Interviewer: The target is a DUF4440 domain-containing protein from Streptosporangiaceae: MSLAPVETAQHVAVALQEAHAREDVDRYVELFDPAATWITSRGTLIVGRKELAEYLARVMPGGLAGGSVAYRVAHARPAGDGAAVVVIEQEYRRADGTLKEVGGRHRHTYVVTTESAGEWSIVAGQNTTVAADA

The starting binder is a nanobody: QVQLQESGGGLVQPGGSLRLSCAASGRTFSTNISSWFRQAPGKEREFVAVATYGGRYPFYADSVQGRFTVSRDDAKNTVYLQMNSLKPEDTAVYYCAITFLDPPKQIQYYWGQGTQVTVSA

Here is the predicted structure of the unmutated complex.
């Protein structure tokens, strides 16, 4: 019996949060399949770990500016055998703990596969910035 | 190399409350995901609640949402499940489970022995 999608989603959320909180590009990128796609909040398509690592190297170090980031599972469902769709809400907060007013909330949709023996990998992800009126 | 021990189960009347505890020994809680599962007689084990690292964004099964609260005390390596407004259908053996993120991307649960919760008039 495979794990419920919500269990996989929690692992994905925590792993991403831990890597992001450390601003550790390599740790973040390893969560993705080597051929994974990512679409940035500005709509830029990134294909593969090499491009993802180059992108994250430009934006992740120092990006929290002493604040924090949280990843929270909002939804998870199966997408056929060995795959799940995972929706995660991402929130940025300033060092004083307040929510960043502009660009502080995002929703990510991920496609996640479970390979052998419970190993998961992100094969696709997309970042949507949540507008204040959304 | 982690051992989990649940406690706090028992017999309670419908509408009552119980608080379950899950004490972990061995590895620390700081990089793990702690979950509660339950299994009623003749049924498959089902997910109840999960406490994420830091405990700020728990997730609950629909059947317990609004009645159960999961929390963590990382200094004590203990996870709690506060169970309010209990119903007969909550009767089950409750299991604590944890998984670590080292190595990342690998999901493997360590299970406790379980504690019986019985809700009957």
């Amino acid at each position: 019996m495979s794990l419920a999608p919500v269990e996989t989603a929690q692992h994905v959320a925590v792993a991403l949060q831990e890597a992001h909180a450390r601003e550790d590009v390599d740790r973040y990128v390893e969560l993705f399949d080597p051929a994974a796609t990512w679409i940035t909040s500005r709509g830029t398509l990134i294909v593969g770990r090499k491009e993802l690592a180059e992108y994250l190297a430009r934006v992740m170090p120092g990006g929290l500016a002493g604040g924090s980031v949280a990843y929270r599972v909002a939804h998870a469902r199966p997408a056929g055998d060995g795959a799940a769709v995972v929706v995660i809400e991402q929130e940025y907060r300033r060092a004083d703990g307040t929510l960043k007013e502009v660009g502080g909330r995002h929703r990510h949709t991920y496609v996640v596969t479970t390979e052998s023996a419970g190993e998961w990998s992100i094969v696709a992800g997309q970042n949507t910035t949540v507008a204040a009126d959304a | 190399q982690v051992q989990l021990q649940e406690s706090g189960g028992g017999l309670v009347q419908p509408g009552g409350s119980l608080r379950l505890s899950c004490a972990a020994s061995g590895r620390t809680f700081s990089t793990n995901i702690s979950s509660w599962f339950r299994q009623a007689p003749g049924k498959e084990r089902e997910f109840v609640a999960v406490a994420t690292y830091g405990g700020r964004y728990p997730f609950y099964a629909d059947s317990v949402q609004g009645r159960f609260t999961v929390s963590r005390d990382d200094a004590k390596n203990t996870v709690y499940l506060q169970m309010n407004s209990l119903k007969p259908e909550d009767t089950a053996v409750y299991y604590c489970a944890i998984t670590f993120l080292d190595p990342p991307k690998q999901i493997q649960y360590y299970w406790g022995q379980g504690t019986q919760v019985t809700v009957s008039a």

How does it sit?

Designer: Nothing here is assayed; all structures and effects on binding are computed predictions. Numbering is sequential along each chain, with no antibody scheme.

The binder lies along a target helix, with Ile33, Val50, Thr52, Thr99 and Leu101 covering the target's Gln10, His11 and Val14, and framework phenylalanines meeting its Val6 and Glu7. In the binder's CDR3 loop, Lys105 and Ile107 pair their backbones with target Trp120 and Gly118.

Interviewer: Does Thr52Leu/Pro104Ala/Tyr109Gly make it a weaker binder?

Designer: Yes, far weaker by prediction. In the parent, the best design so far, Thr52 rests on target Val14, Tyr109 covers target Leu3, and Pro104 only grazes the surface. The variant has no reliable placement. Glycine removes a ring and loosens the backbone, which may contribute. The parent stays.

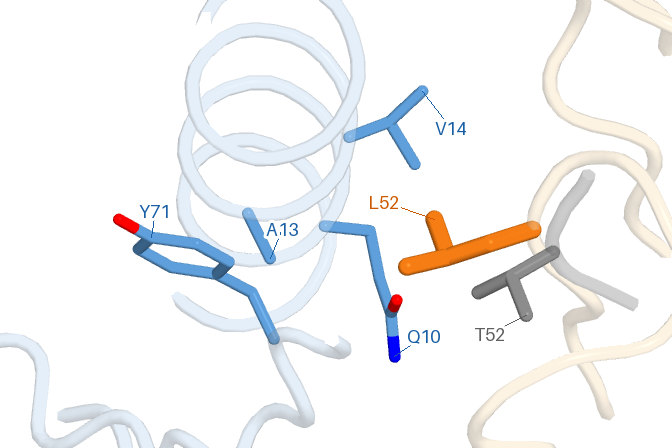
Thr52Leu overlaid on the parent's pose near target Val14 and Tyr71, with the old side chain gray, the new orange and target residues blue. These views use one predicted model apiece and draw its polar contacts as dashes; some don't hold up in repeat predictions, and the text doesn't count them.

Interviewer: Does Ile107Val/Tyr109Val strengthen or weaken the complex?

Designer: It greatly weakens the modelled complex and is dropped. Binder Ile107 fits against target Leu3, His11 and Trp120, with Tyr109 also covering that leucine. No convincing pose emerges, perhaps because the valines are too short to fill this largely hydrophobic patch.

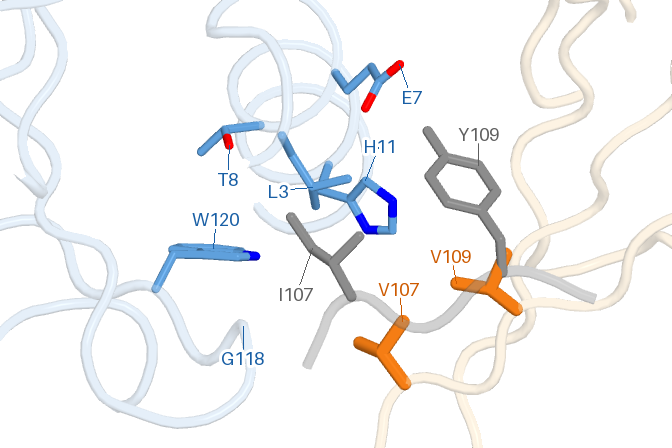
Ile107Val/Tyr109Val on the parent's pose, with target Leu3, His11 and Trp120.

Interviewer: What's Ile33Val/Thr99His/Lys105His/Ile107Thr likely to do to binding?

Designer: Likely diminish it sharply, so the parent stands. Binder Ile33, Thr99 and Ile107 surround target His11, while Lys105 reaches the backbone of target Glu30. The variant's position is uncertain. Disturbing both patches may be too much, but no single replacement can be blamed.

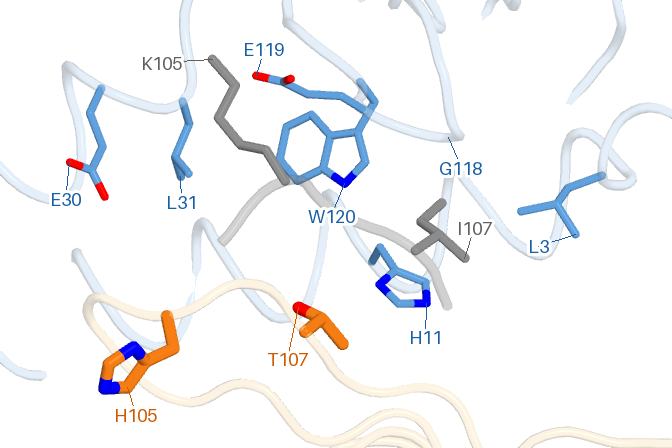
Lys105His/Ile107Thr on the parent's pose, with target His11, Glu30 and Trp120.

Interviewer: Would you rate Val50Asp/Tyr53Asn/Phe100Asp positive, negative or null for affinity?

Designer: Strongly negative, the prediction says, and it is set aside. Binder Val50 lies against target Gln10, whereas Tyr53 and Phe100 make little or no contact. Without a dependable pose, I can only suggest that burying aspartate's charge at position 50 is costly.

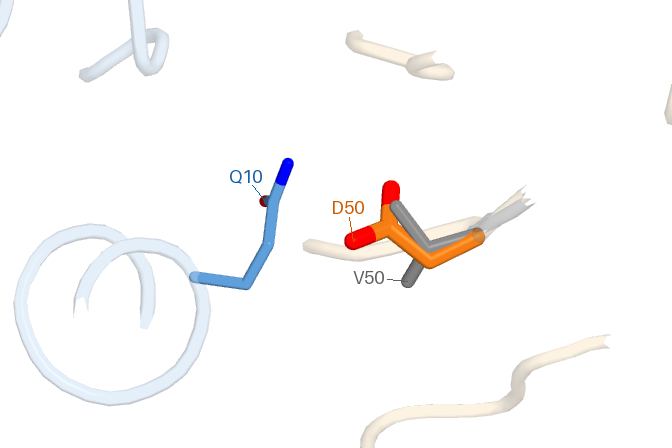
Val50Asp on the parent's pose, beside target Gln10.

Interviewer: Is Thr99Val/Leu101Arg expected to increase affinity?

Designer: No, a large decrease is expected, so neither is kept. Both parent residues touch target His11, and the leucine also meets target Val14. The variant finds no clear seat. Losing a hydroxyl or pushing a long, charged side chain against the helix could be responsible.

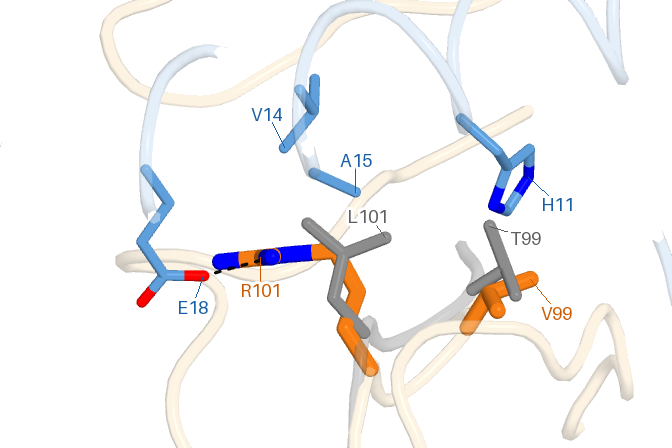
Thr99Val/Leu101Arg with target His11, Val14, Ala15 and Glu18.

Interviewer: Is binding preserved with Thr52Arg/Arg56Asp/Gln106Thr?

Designer: Preserved and improved, as predicted. Binder Arg52 retains the contact with target Val14 and adds hydrogen bonds to target Gln17 and the Tyr71 backbone. Binder position 56 has no steady contact either way, and Thr106 gives up a hydrogen bond to target Ala117. Arginine's reach and polar tip plausibly explain the gain, though this step doesn't isolate them. All three replacements enter the parent.

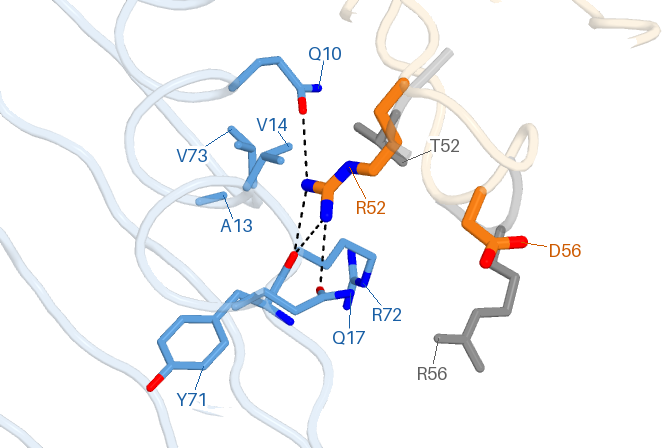
Thr52Arg/Arg56Asp with target Val14, Gln17, Tyr71 and Arg72.

Interviewer: Might Ser35Asp/Tyr57Glu/Leu101Ile make a weaker binder?

Designer: Yes, a much weaker one in the prediction. Binder Ser35 hydrogen-bonds to target Glu7, and aspartate puts a like charge there instead, probably repelling it. Glu57 loses the tyrosine's packing against target Ala70 and Arg72, and Ile101 trades target His11 for Glu18. The parent is unchanged.

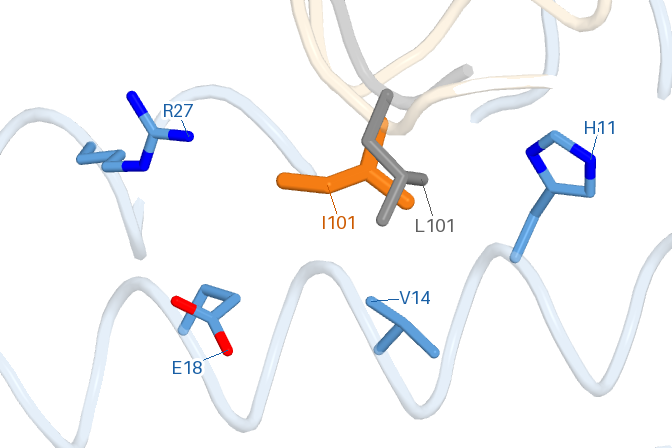
Leu101Ile with target His11, Val14 and Glu18.

Interviewer: Does Val50Ile/Phe59Ala/Ile107Leu strengthen or weaken the complex?

Designer: Neither; predicted binding is about the same, and the parent stays. Binder Ala59 loses the ring's packing against target Val6 and Val73, while Ile50 adds contact with target Glu7. Leu107 shifts from target His11 toward Gly118 and Glu119, forming a backbone hydrogen bond with the glycine. Gains and losses may cancel.

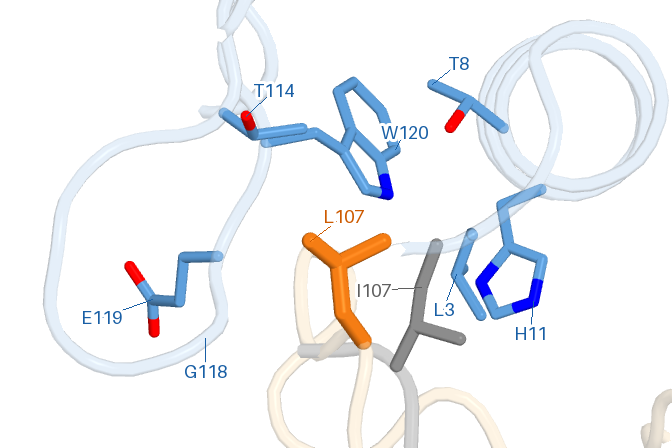
Ile107Leu with target Leu3, His11, Gly118 and Trp120.

Interviewer: What's Thr31Asn/Thr99Ser likely to do?

Designer: Enhance binding, according to the prediction. Binder Thr31 has no steady contact, but Asn31 hydrogen-bonds to target Glu18. Ser99 forms a hydrogen bond with target His11, where threonine only packs, perhaps because its hydroxyl turns more freely. Either or both could help, and both carry forward.

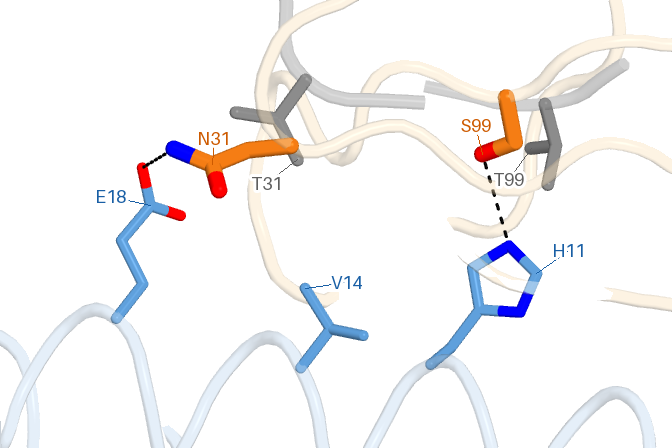
Thr31Asn/Thr99Ser with target His11, Val14 and Glu18.

Interviewer: Is Ser34Ala/Tyr57Ile/Phe100Tyr/Leu101Asn positive, negative or null?

Designer: Positive for predicted affinity. Binder Leu101 simply rests on target His11 and Val14, whereas Asn101 hydrogen-bonds to the target's His11 backbone and Trp120, suggesting that an amide suits this spot. Ile57 loses tyrosine's hydrogen bond with target Gln10 and its packing on target Arg72, but binder Asp56 now meets that arginine. Binder Ala34 and Tyr100 make little or no contact. Credit can't be divided, and all four join the parent.

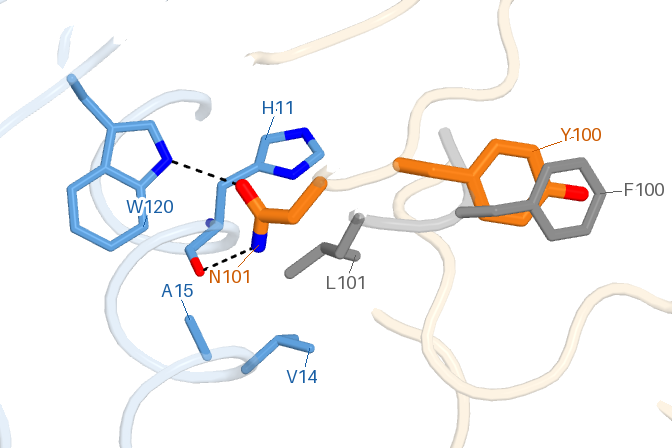
Phe100Tyr/Leu101Asn with target His11, Val14 and Trp120.

Interviewer: Should Ile33Leu/Tyr109Ser increase affinity?

Designer: No, a decrease is expected. Binder Leu33 keeps isoleucine's contacts with target Gln10 and His11 and adds Glu7. Ser109, however, hardly reaches target Leu3 and loses tyrosine's hydrogen bond to target Glu7, which seems the likelier cost. The parent remains.

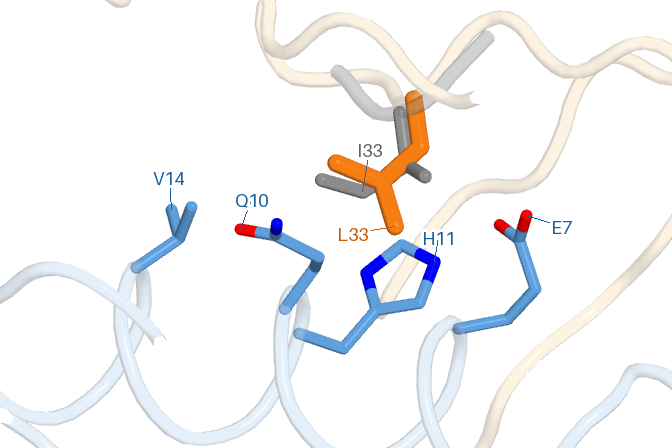
Ile33Leu with target Glu7, Gln10 and His11.

Interviewer: Is binding preserved in Ile33Leu/Ser99Arg/Thr106His?

Designer: No, predicted binding is heavily reduced, and the variant is discarded. In the parent, Ile33 and Ser99 both meet target His11, while Thr106 only brushes a loop. There is no trustworthy new pose, but arginine may not fit where serine makes its hydrogen bond.

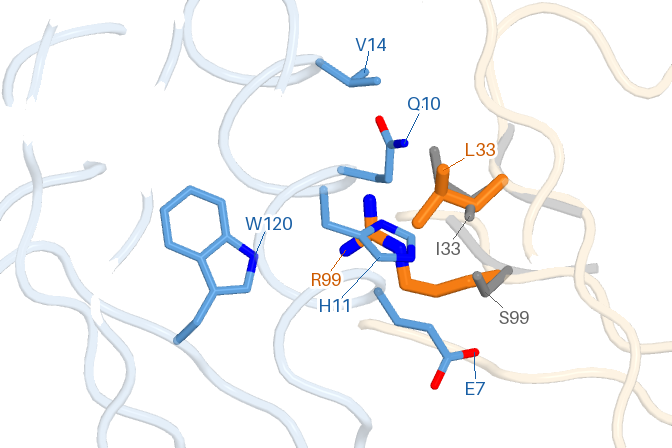
Ile33Leu/Ser99Arg on the parent's pose, with target Glu7, Gln10 and His11.

Interviewer: Would Ser99Arg/Pro104Tyr give a weaker binder?

Designer: Yes, far weaker as modelled, so the parent holds. It removes serine's bond to target His11 and a proline lying against target Glu30, and the complex is again unresolved. Suspicion of binder Arg99 grows, although losing proline could also unsettle the loop.

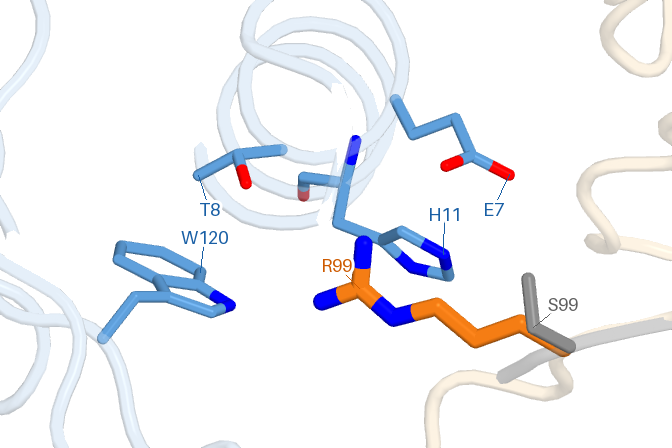
Ser99Arg on the parent's pose, with target Glu7, His11 and Trp120.

Interviewer: Does Asn101Leu/Pro104Tyr/Lys105Arg strengthen or weaken the complex?

Designer: It weakens the computed complex substantially and isn't kept. Binder Leu101 exchanges asparagine's hydrogen bonds for contact with target Val14, and Tyr104 leaves target Glu30. Arg105 retains much of lysine's network and adds a salt bridge to target Glu119, but any benefit apparently falls short.

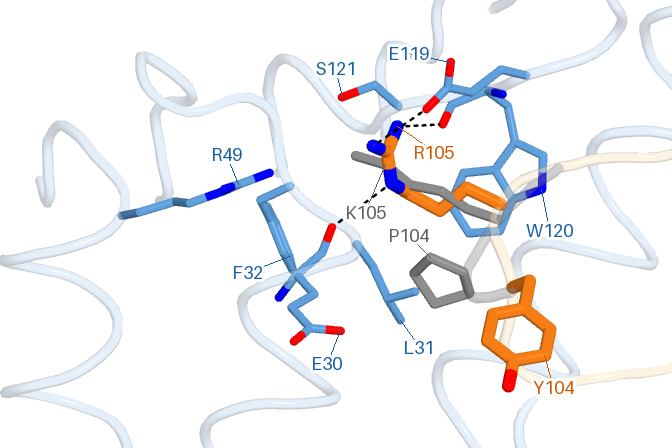
Pro104Tyr/Lys105Arg with target Glu30, Glu119 and Trp120.

Interviewer: What's the likely effect of Ile33Ala/Lys105Arg?

Designer: A steep fall in predicted binding, leaving the parent in place. Binder Ala33 scarcely reaches target Gln10 and His11, which isoleucine covers, and Asn31 loses its bond to target Glu18. Arg105 again pairs with target Glu119. Poorer helix packing is a plausible cause, but the arginine appears in this step and the previous one, so it isn't cleared.

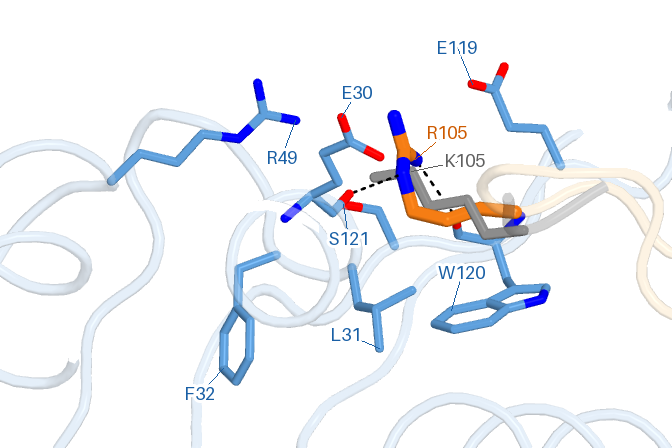
Lys105Arg with target Glu30, Arg49, Glu119 and Trp120.

Interviewer: How would you rate Ser35Pro/Arg52His/Asp56Asn for affinity?

Designer: Very negative, by prediction. Binder Pro35 lacks serine's hydrogen bond to target Glu7. His52 touches target Gln10 instead of reaching Gln17 and Tyr71, and neutral Asn56 loses aspartate's salt bridge with target Arg72. Any of these polar losses could matter, and the parent stays.

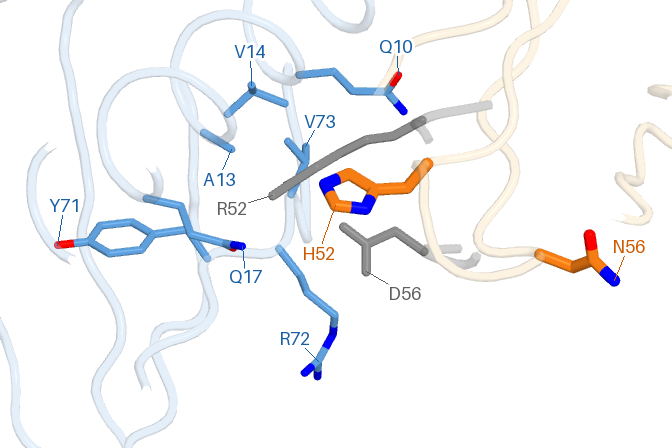
Arg52His/Asp56Asn with target Gln10, Gln17, Tyr71 and Arg72.

Interviewer: Is Ile33Pro/Tyr100Trp/Lys105Asn expected to raise affinity?

Designer: No, a large drop is expected, and it is rejected. Binder Ile33 covers target Gln10 and His11, Tyr100 is peripheral, and Lys105 spans target Glu30, Trp120 and Ser121. With no credible pose, contacts can't settle the cause. Proline may distort the backbone, or asparagine may be too short.

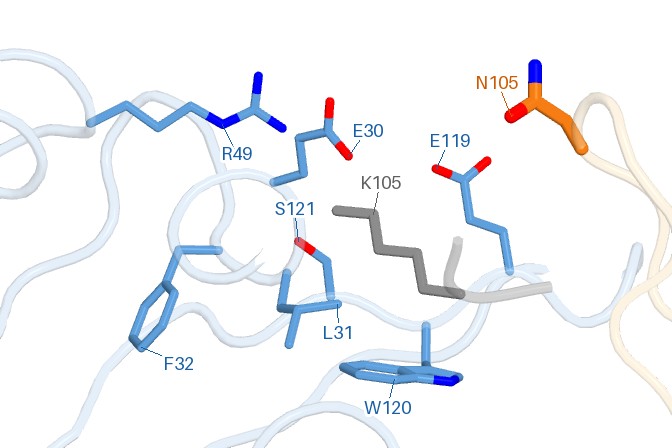
Lys105Asn on the parent's pose, with target Glu30, Trp120 and Ser121.

Interviewer: Which design comes out best?

Designer: The one carrying Thr31Asn/Ser34Ala/Thr52Arg/Arg56Asp/Tyr57Ile/Thr99Ser/Phe100Tyr/Leu101Asn/Gln106Thr, predicted to bind far better than the start: QVQLQESGGGLVQPGGSLRLSCAASGRTFSNNIASWFRQAPGKEREFVAVARYGGDIPFYADSVQGRFTVSRDDAKNTVYLQMNSLKPEDTAVYYCAISYNDPPKTIQYYWGQGTQVTVSA

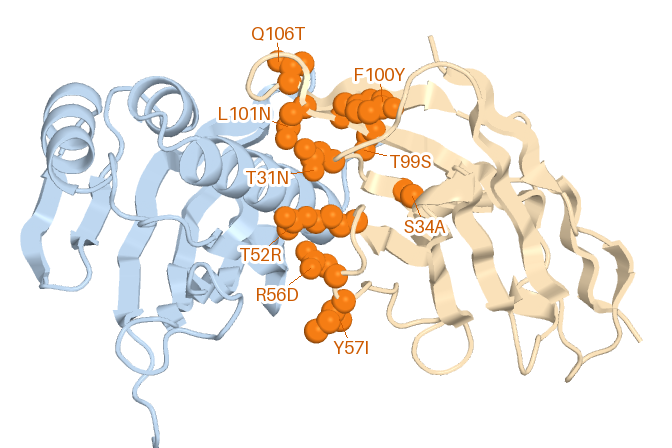
The whole final complex, target pale blue and binder pale orange, with side chains that differ from the start as orange spheres.

Interviewer: What does this target want from a binder?

Designer: The predictions favor well-placed hydrogen bonds along its helix: binder Ser35 to target Glu7, Asn31 to target Glu18, and small, polar Ser99 and Asn101 around target His11. They also favor a long donor, Arg52, reaching target Gln17 and Tyr71, and acidic Asp56 facing target Arg72.

Around these, the favored binder keeps packing from Ile33 and the framework phenylalanines, a long Lys105 beside target Trp120, isoleucine or leucine at 107, and Tyr109 over target Leu3.

The predictions argue against acids at binder positions 35 and 50, bulk at 99, and shrinking 33, 105, 107 or 109. Because every step combines replacements, each of these preferences is an inference.